# Mutating an antibody Fv against a dinitrogenase iron-molybdenum cofactor biosynthesis domain-containing protein

An arginine in a loop is the landmark of this site on the target, a dinitrogenase iron-molybdenum cofactor biosynthesis domain-containing protein. Beside it lie two helical stretches that mix charged, polar and small nonpolar side chains. All structures and binding outcomes described here were predicted, and none was measured.

Target sequence: MKFAFLILGDFRPETDRAAIHGGAAQMRGVSTLEGACAAAQELLEQGVGCIELCGAFGPDGARRIIEATGNRIPVGYVTHLPEQEAVYRAAFPND

Starting Fv: VH: EVQLVESGGGLVQPGRSLRLSCAASGFTSSIVASHWVRQAPGKGLEWVSGIYSYSGSTGYADSVKGRFTISRDNAKNSLYLQMNSLRAEDTALYYCAKEVILDVEELVFETVWGQGTMVTVSS VL: DIQMTQSPSSVSASVGDRVTITCRATQGIDFFLAWYQQKPGKAPKLLIYAAAVLASGVPSRFSGSGSGTDFTLTISSLQPEDFATYYCQQDFSSPWTFGGGTKVEIK

Here is the predicted structure of the unmutated complex.
């Protein structure tokens, strides 16, 4: 099974990508949810069977990716411990 | 409530062209992908071509590569298949099919099909 | 390209029977398999996607299983409306090929 990680931020999806283990796992930076949906469909075409999303997606962003993949693969997203909220707000003041 | 209606089929001579259309109507929250699937008389299903809604990536069956082109016009809510250099082996009922989301909150997904449009290629 | 082989090509069964249809891929397709039902003169209807996920409105007597290369559609108790032709389709790699079909008919 191939695996992919999407990172939402100030990225250029055409170039901000990397792969390990001969392409069995890869990472892509995307700049919008629409761009993330497009990347998810490209990943499906490459045979990716599971997508993980960085915490910037949240549950609503994850729902968008689930929709874009037709609910055909697992789509998860990263969360953080509630106790780290102050640290997260300091690091991401506009999130 | 989602309906797909294909049109543009007919009887044509080998080597000629046809353009199939698929018009979508009704409520959909989003379309994941759109496809053309054909069925020769008395035969099974053959996937012909598809297009993803977000990436725009297209795919084709080997038997039609270089001759058929899938496209869409989102403003008209329409899907197209341009069929060039038609052969007798292309004779089939051509279905439009769309993968759609019926309910975003419950994650209800379906593939909706039209009734098909018949293409007959013969001398 | 990935070829899909369905077995059997036809089955004769009675109402209430358990029917099992198999589909085999020429290479691993993980769980990227759909099952369709088609009645004469009608468009196909999606039954199952992702090998085992039941599509909306599909009765629970239908189930799918398998991964990799070997997949199964099961009808636990055949009903009169289930006499139809069934197709598998892989959506792992373009072209998204169909199996040859299995006709389920009245014994």

Binder residues are marked HC (heavy chain) or LC (light chain) and numbered sequentially along each chain; unmarked residues belong to the target. At the start, HC E99 and LC D91 formed salt bridges with the loop arginine, R72. CDR-H2 lay against the helix bearing Q41, and CDR-H3 ran from R63 to N71. Each design was compared with the parent sequence, the best found up to that point.

## HC F to R at position 109; LC D to E at position 91

Computed binding was essentially unchanged, and the parent sequence stayed. In CDR-H3, HC R109 gave up the phenylalanine's packing on E67, G70 and N71 and brought a positive charge near R72. LC E91 preserved the salt bridge. New hydrogen bonds from HC S30 to E67 and the HC L107 backbone to N71 may have offset the losses.

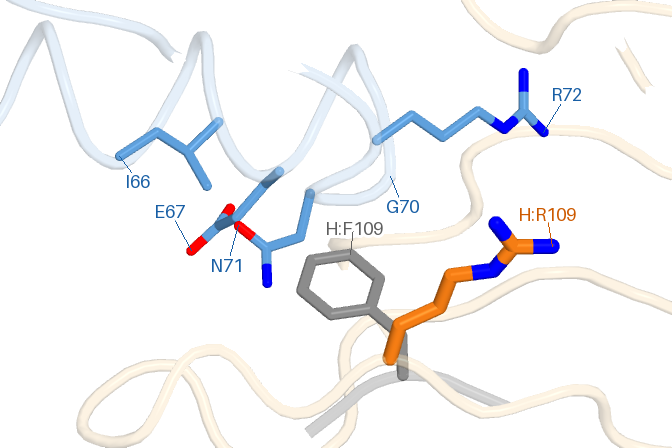
HC F to R at position 109 beside E67, G70, N71 and R72, with the old side chain gray, the new one orange and target residues blue. Dashes in these pictures mark polar contacts in a single prediction; the text follows the consensus of the predictions, so the two can differ.

## HC F to R at position 109; LC F to H at position 31

This pair was computed to be favorable and became the parent sequence. HC R109, though still near R72, now hydrogen-bonded to the G70 backbone. In CDR-L1, LC H31 traded packing on M1, G49 and I73 for a hydrogen bond to the R72 backbone. The loop's exposed backbone seemed to suit polar partners.

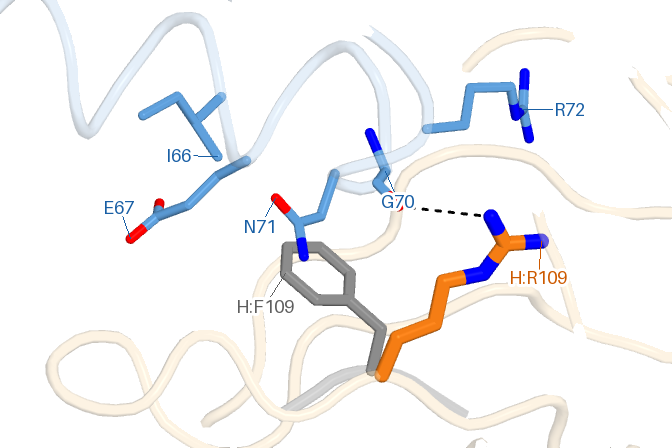
HC F to R at position 109, shown with G70, N71 and R72.

## HC V to A at position 32; HC I to F at position 101

Computed binding held level, so neither mutation was kept. HC A32, in CDR-H1, retained its backbone hydrogen bond to Q41 and touched A68 instead of G70. The larger HC F101 extended the packing on E67 and G70 to N71, while HC Y52 lost its hydrogen bond to R72.

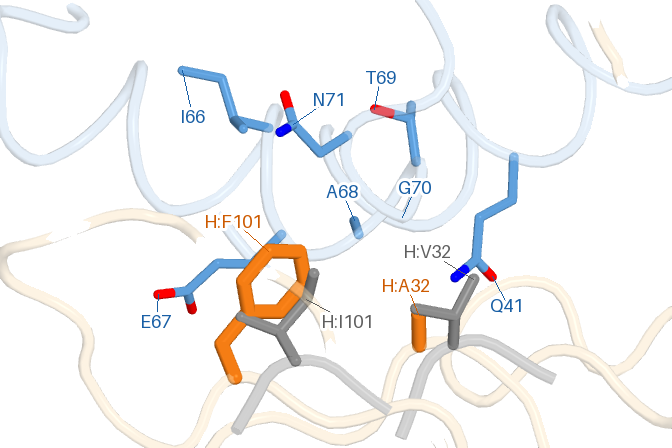
HC V to A at position 32 and I to F at position 101, near Q41, A68 and N71.

## HC A to Y at position 33; HC I to F at position 101

Computed binding went down sharply, and the design was dropped. HC A33 had made no stable contact, and the mutant could not be placed reliably on the target. Since HC F101 had just been tolerated, the bulky tyrosine was the likelier difficulty in this background.

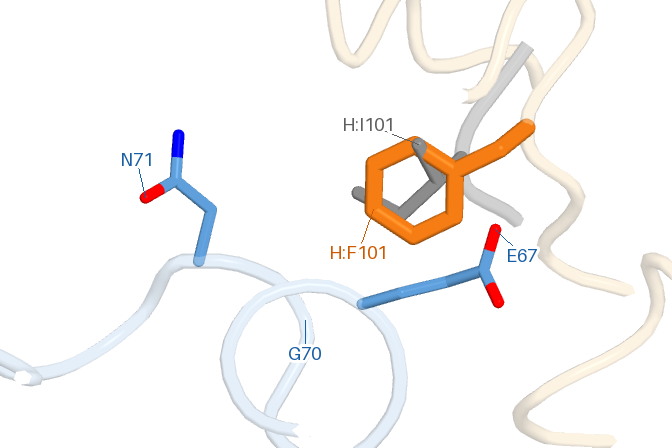
HC I to F at position 101, with E67, G70 and N71.

## HC V to A at position 32; HC Y to G at position 52

The combination was computed to be strongly unfavorable and was discarded. HC A32 still bonded to Q41, but HC Y52 had packed on Q41 and hydrogen-bonded to R72, whereas glycine only grazed Q41. Removing the ring probably left a gap that nothing filled.

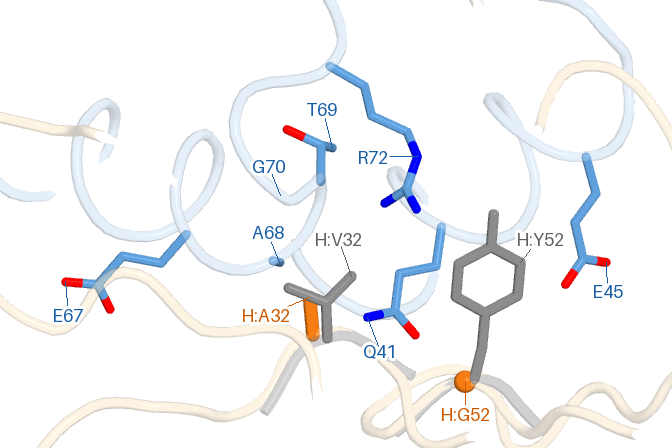
HC V to A at position 32 and Y to G at position 52, near Q41, E45 and R72.

## HC S to N at position 57; HC R to Q at position 109

A large fall in computed binding left the parent sequence in place. HC S57 had no lasting contact, while HC R109 had bonded to the G70 backbone. Glutamine might be too short to do the same, but no dependable complex emerged to show which mutation mattered.

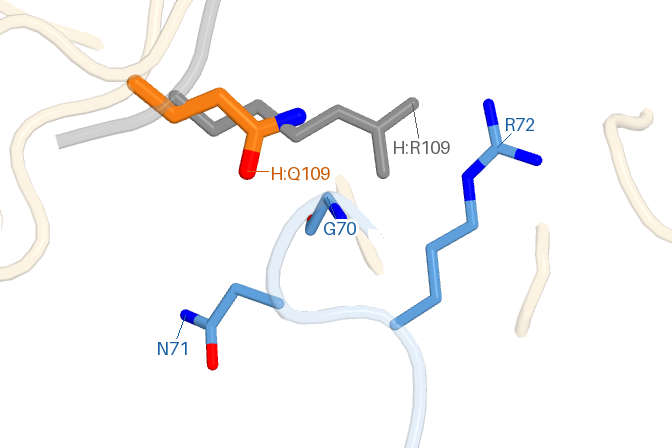
HC R to Q at position 109, beside G70, N71 and R72.

## HC I to V at position 31, A to Y at position 33 and I to F at position 101; LC D to N at position 30

Computed binding went up, and all four mutations were carried forward. Only HC F101 touched the target steadily, covering E67, G70 and N71. Nearby, HC Y52 gained packing on L44 and lost its bond to R72. The tyrosine and phenylalanine had fared badly as a pair, so HC V31, LC N30 or both apparently made the difference, though the contacts did not reveal how.

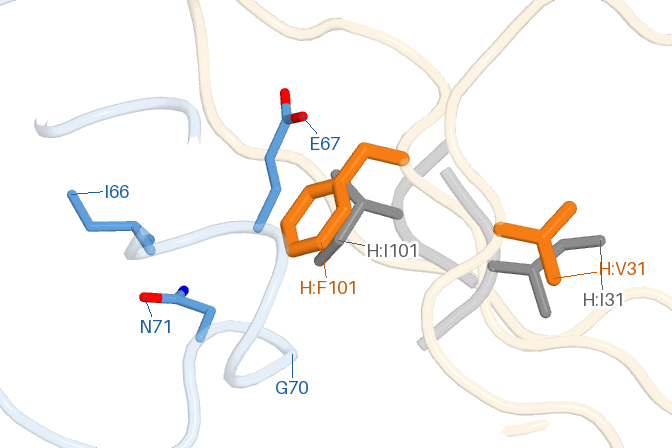
HC I to F at position 101 and I to V at position 31, with E67, G70 and N71.

## HC S to I at position 55; LC Y to L at position 49

These mutations were computed to be highly unfavorable and were not retained. HC I55 broadened its packing from A38 to Q41 and E42, but HC V32 lost its backbone bond to Q41. The framework residue LC Y49 had packed against and hydrogen-bonded to N71, which leucine scarcely reached. Added nonpolar contact seemingly could not replace these polar interactions.

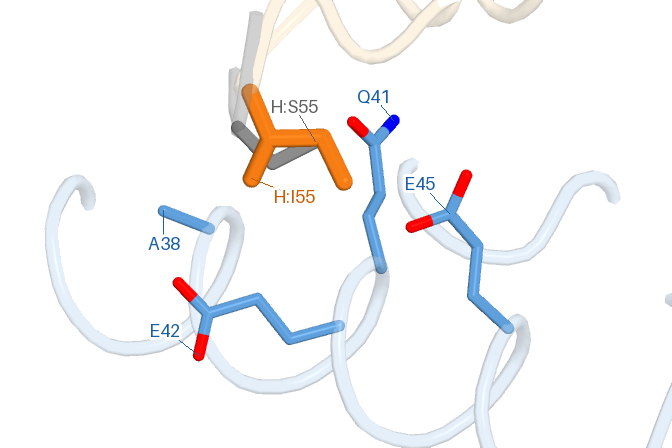
HC S to I at position 55, against A38, Q41 and E42.

## HC V to I at position 32, S to P at position 53 and F to I at position 101; LC S to T at position 94

Computed binding dropped steeply, and the parent sequence stood. HC I32 packed on E67, A68 and G70 but lost the backbone bond to Q41, and HC I101 reached only E67. HC P53 and LC T94, like the serines they replaced, made little or no contact. The salt bridge from HC E99 to R72 also disappeared, plausibly adding to the cost.

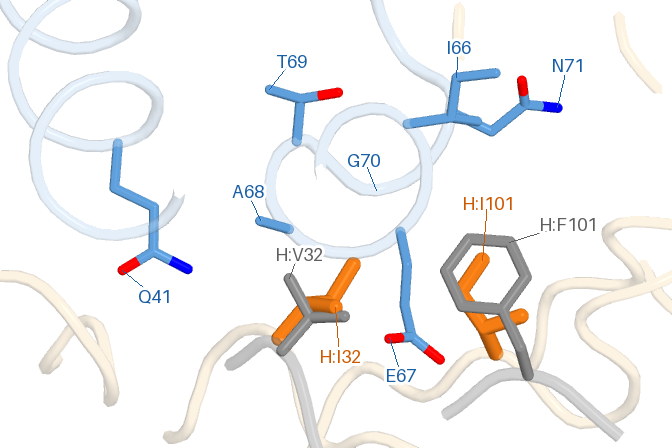
HC V to I at position 32 and F to I at position 101, near Q41, E67 and G70.

## HC R to L at position 109; LC Y to E at position 49

The design was set aside because computed binding went down. HC L109 still packed on G70 but could not hydrogen-bond to its backbone, and LC E49 abandoned N71. Relieving the like charge near R72 apparently did not repay the lost bonds.

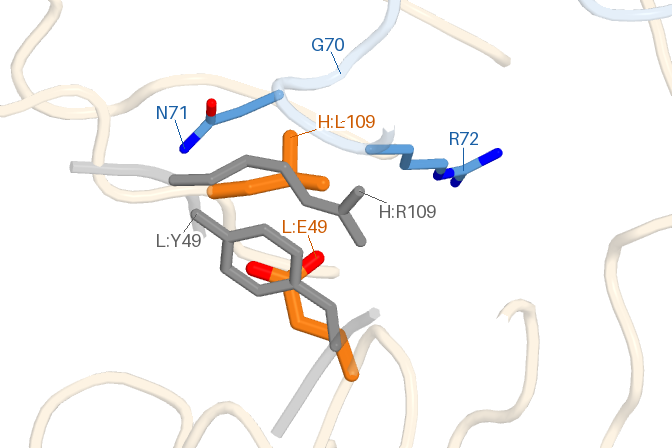
HC R to L at position 109 and LC Y to E at position 49, beside G70, N71 and R72.

## HC Y to L at position 54; HC F to I at position 101

Replacing both rings was computed to be unfavorable, and the parent sequence remained. HC L54 kept C37, A38 and Q41 but no longer reached E34 or A68, while HC I101 lost N71. Branched side chains appeared to cover these surfaces less fully than aromatic ones.

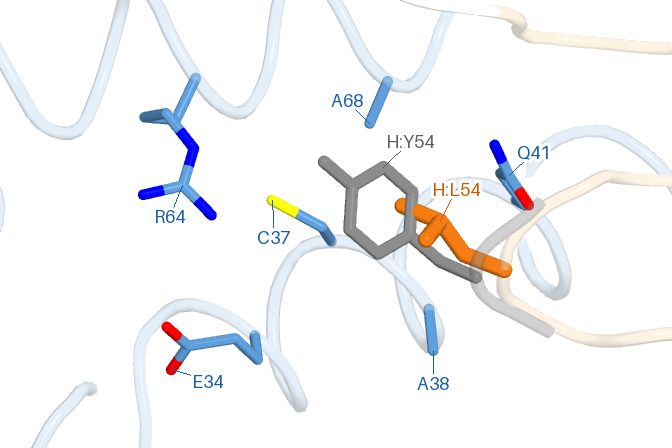
HC Y to L at position 54, with E34, C37, A38, Q41 and A68.

## HC V to A at position 32; HC Y to G at position 52

This time computed binding rose, giving a new parent sequence. HC A32 kept its backbone bond to Q41, and HC G52 gave up packing on Q41, L44 and E45. HC Y33, previously idle, took over those same residues and hydrogen-bonded to E45. The earlier attempt had only alanine at HC position 33, which suggested that removing one tyrosine paid off when another could take its place.

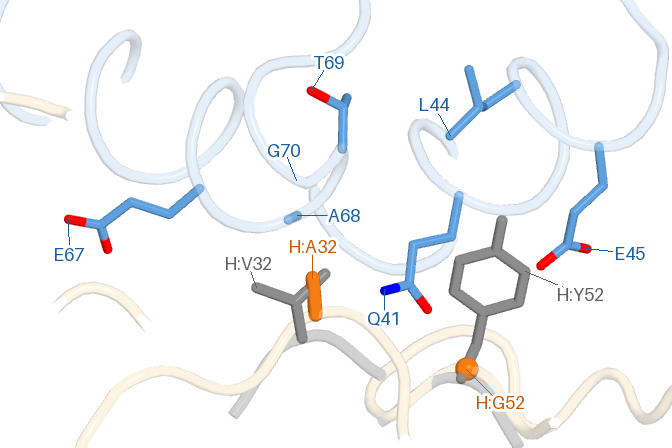
HC V to A at position 32 and Y to G at position 52, near Q41, L44 and E45.

## HC Y to W at position 33; HC Y to D at position 54

Computed binding declined, and both tyrosines were retained. HC W33 preserved the earlier contacts and added T69. HC D54 gained a hydrogen bond to Q41 but lost E34 and A68, and neighboring HC S53 and HC S55 lost bonds to Q41 and E45, respectively. A short carboxylate probably suited this partly acidic helix poorly.

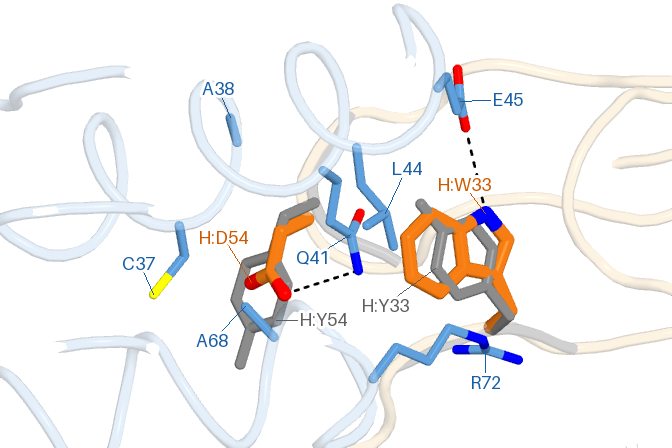
HC Y to W at position 33 and Y to D at position 54, with A38, Q41, L44 and E45.

## HC S to G at position 30, Y to D at position 33 and L to I at position 107; LC F to Y at position 32

This set was computed to be very unfavorable and was not adopted. All four original residues had touched the target: HC S30 at E67, HC Y33 around E45, HC L107 at R63, I66 and N71, and LC F32 at L44, R72 and I73. Aspartate might have repelled E45, but without a credible predicted complex the cause remained uncertain.

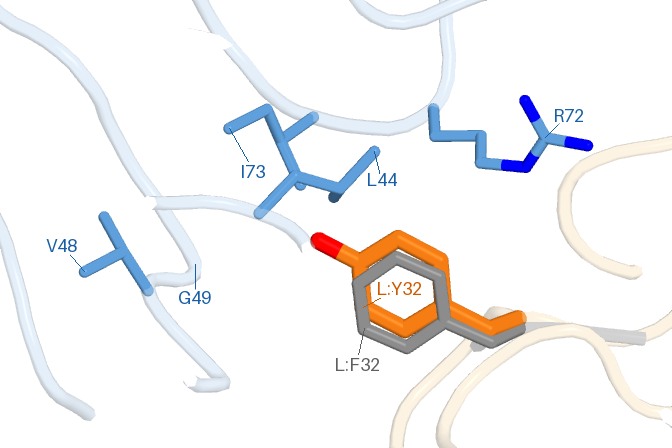
LC F to Y at position 32, laid onto the parent's pose beside L44, R72 and I73.

## HC F to L at position 101; LC Y to D at position 49

Computed binding fell markedly, so the parent sequence was kept. HC L101 held only E67, LC D49 lost N71, and HC R109 let go of G70. The two rings may together have steadied the binder against this loop.

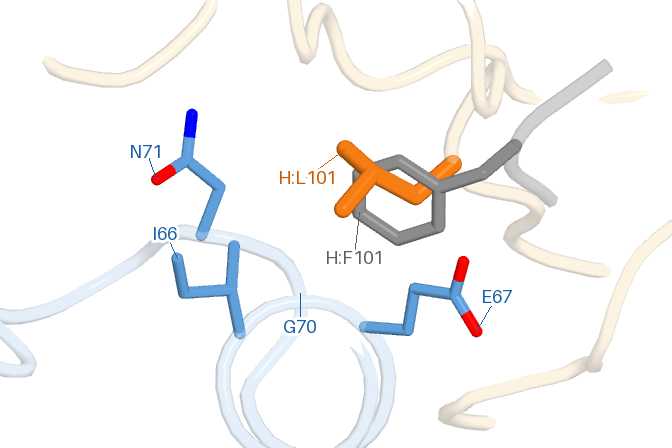
HC F to L at position 101, with E67, G70 and N71.

## The resulting Fv and its target

The best design combined HC V31, A32, Y33, G52, F101 and R109 with LC N30 and H31. Its interface was predicted with confidence, and its computed binding far exceeded that of the start.

Final sequence: VH: EVQLVESGGGLVQPGRSLRLSCAASGFTSSVAYSHWVRQAPGKGLEWVSGIGSYSGSTGYADSVKGRFTISRDNAKNSLYLQMNSLRAEDTALYYCAKEVFLDVEELVRETVWGQGTMVTVSS VL: DIQMTQSPSSVSASVGDRVTITCRATQGINHFLAWYQQKPGKAPKLLIYAAAVLASGVPSRFSGSGSGTDFTLTISSLQPEDFATYYCQQDFSSPWTFGGGTKVEIK

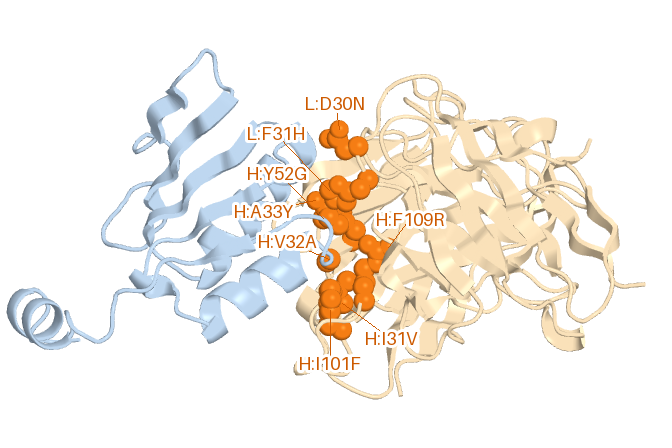
The final complex, with the target pale blue, the binder pale orange and side chains differing from the start as orange spheres.

Because mutations came in groups, preferences at single positions remained inferences. On the Q41 helix, the predictions favored backbone hydrogen bonds from HC positions 32 and 53 to 55, with small side chains at HC 32 and 55. They also favored tyrosine at HC 54 and a ring over L44 and E45, best supplied by HC Y33 alongside HC G52.

At the loop, they favored HC F101 across E67, G70 and N71, LC Y49 on N71, and the hydrogen-bonding HC R109 and LC H31 against the backbone. The acidic HC E99 and LC D91 paired with R72 in the best design. The predictions argued against deleting HC Y52 without a replacement ring, and against aliphatic or acidic substitutes for the aromatics at HC 33, 54 and 101 and LC 49.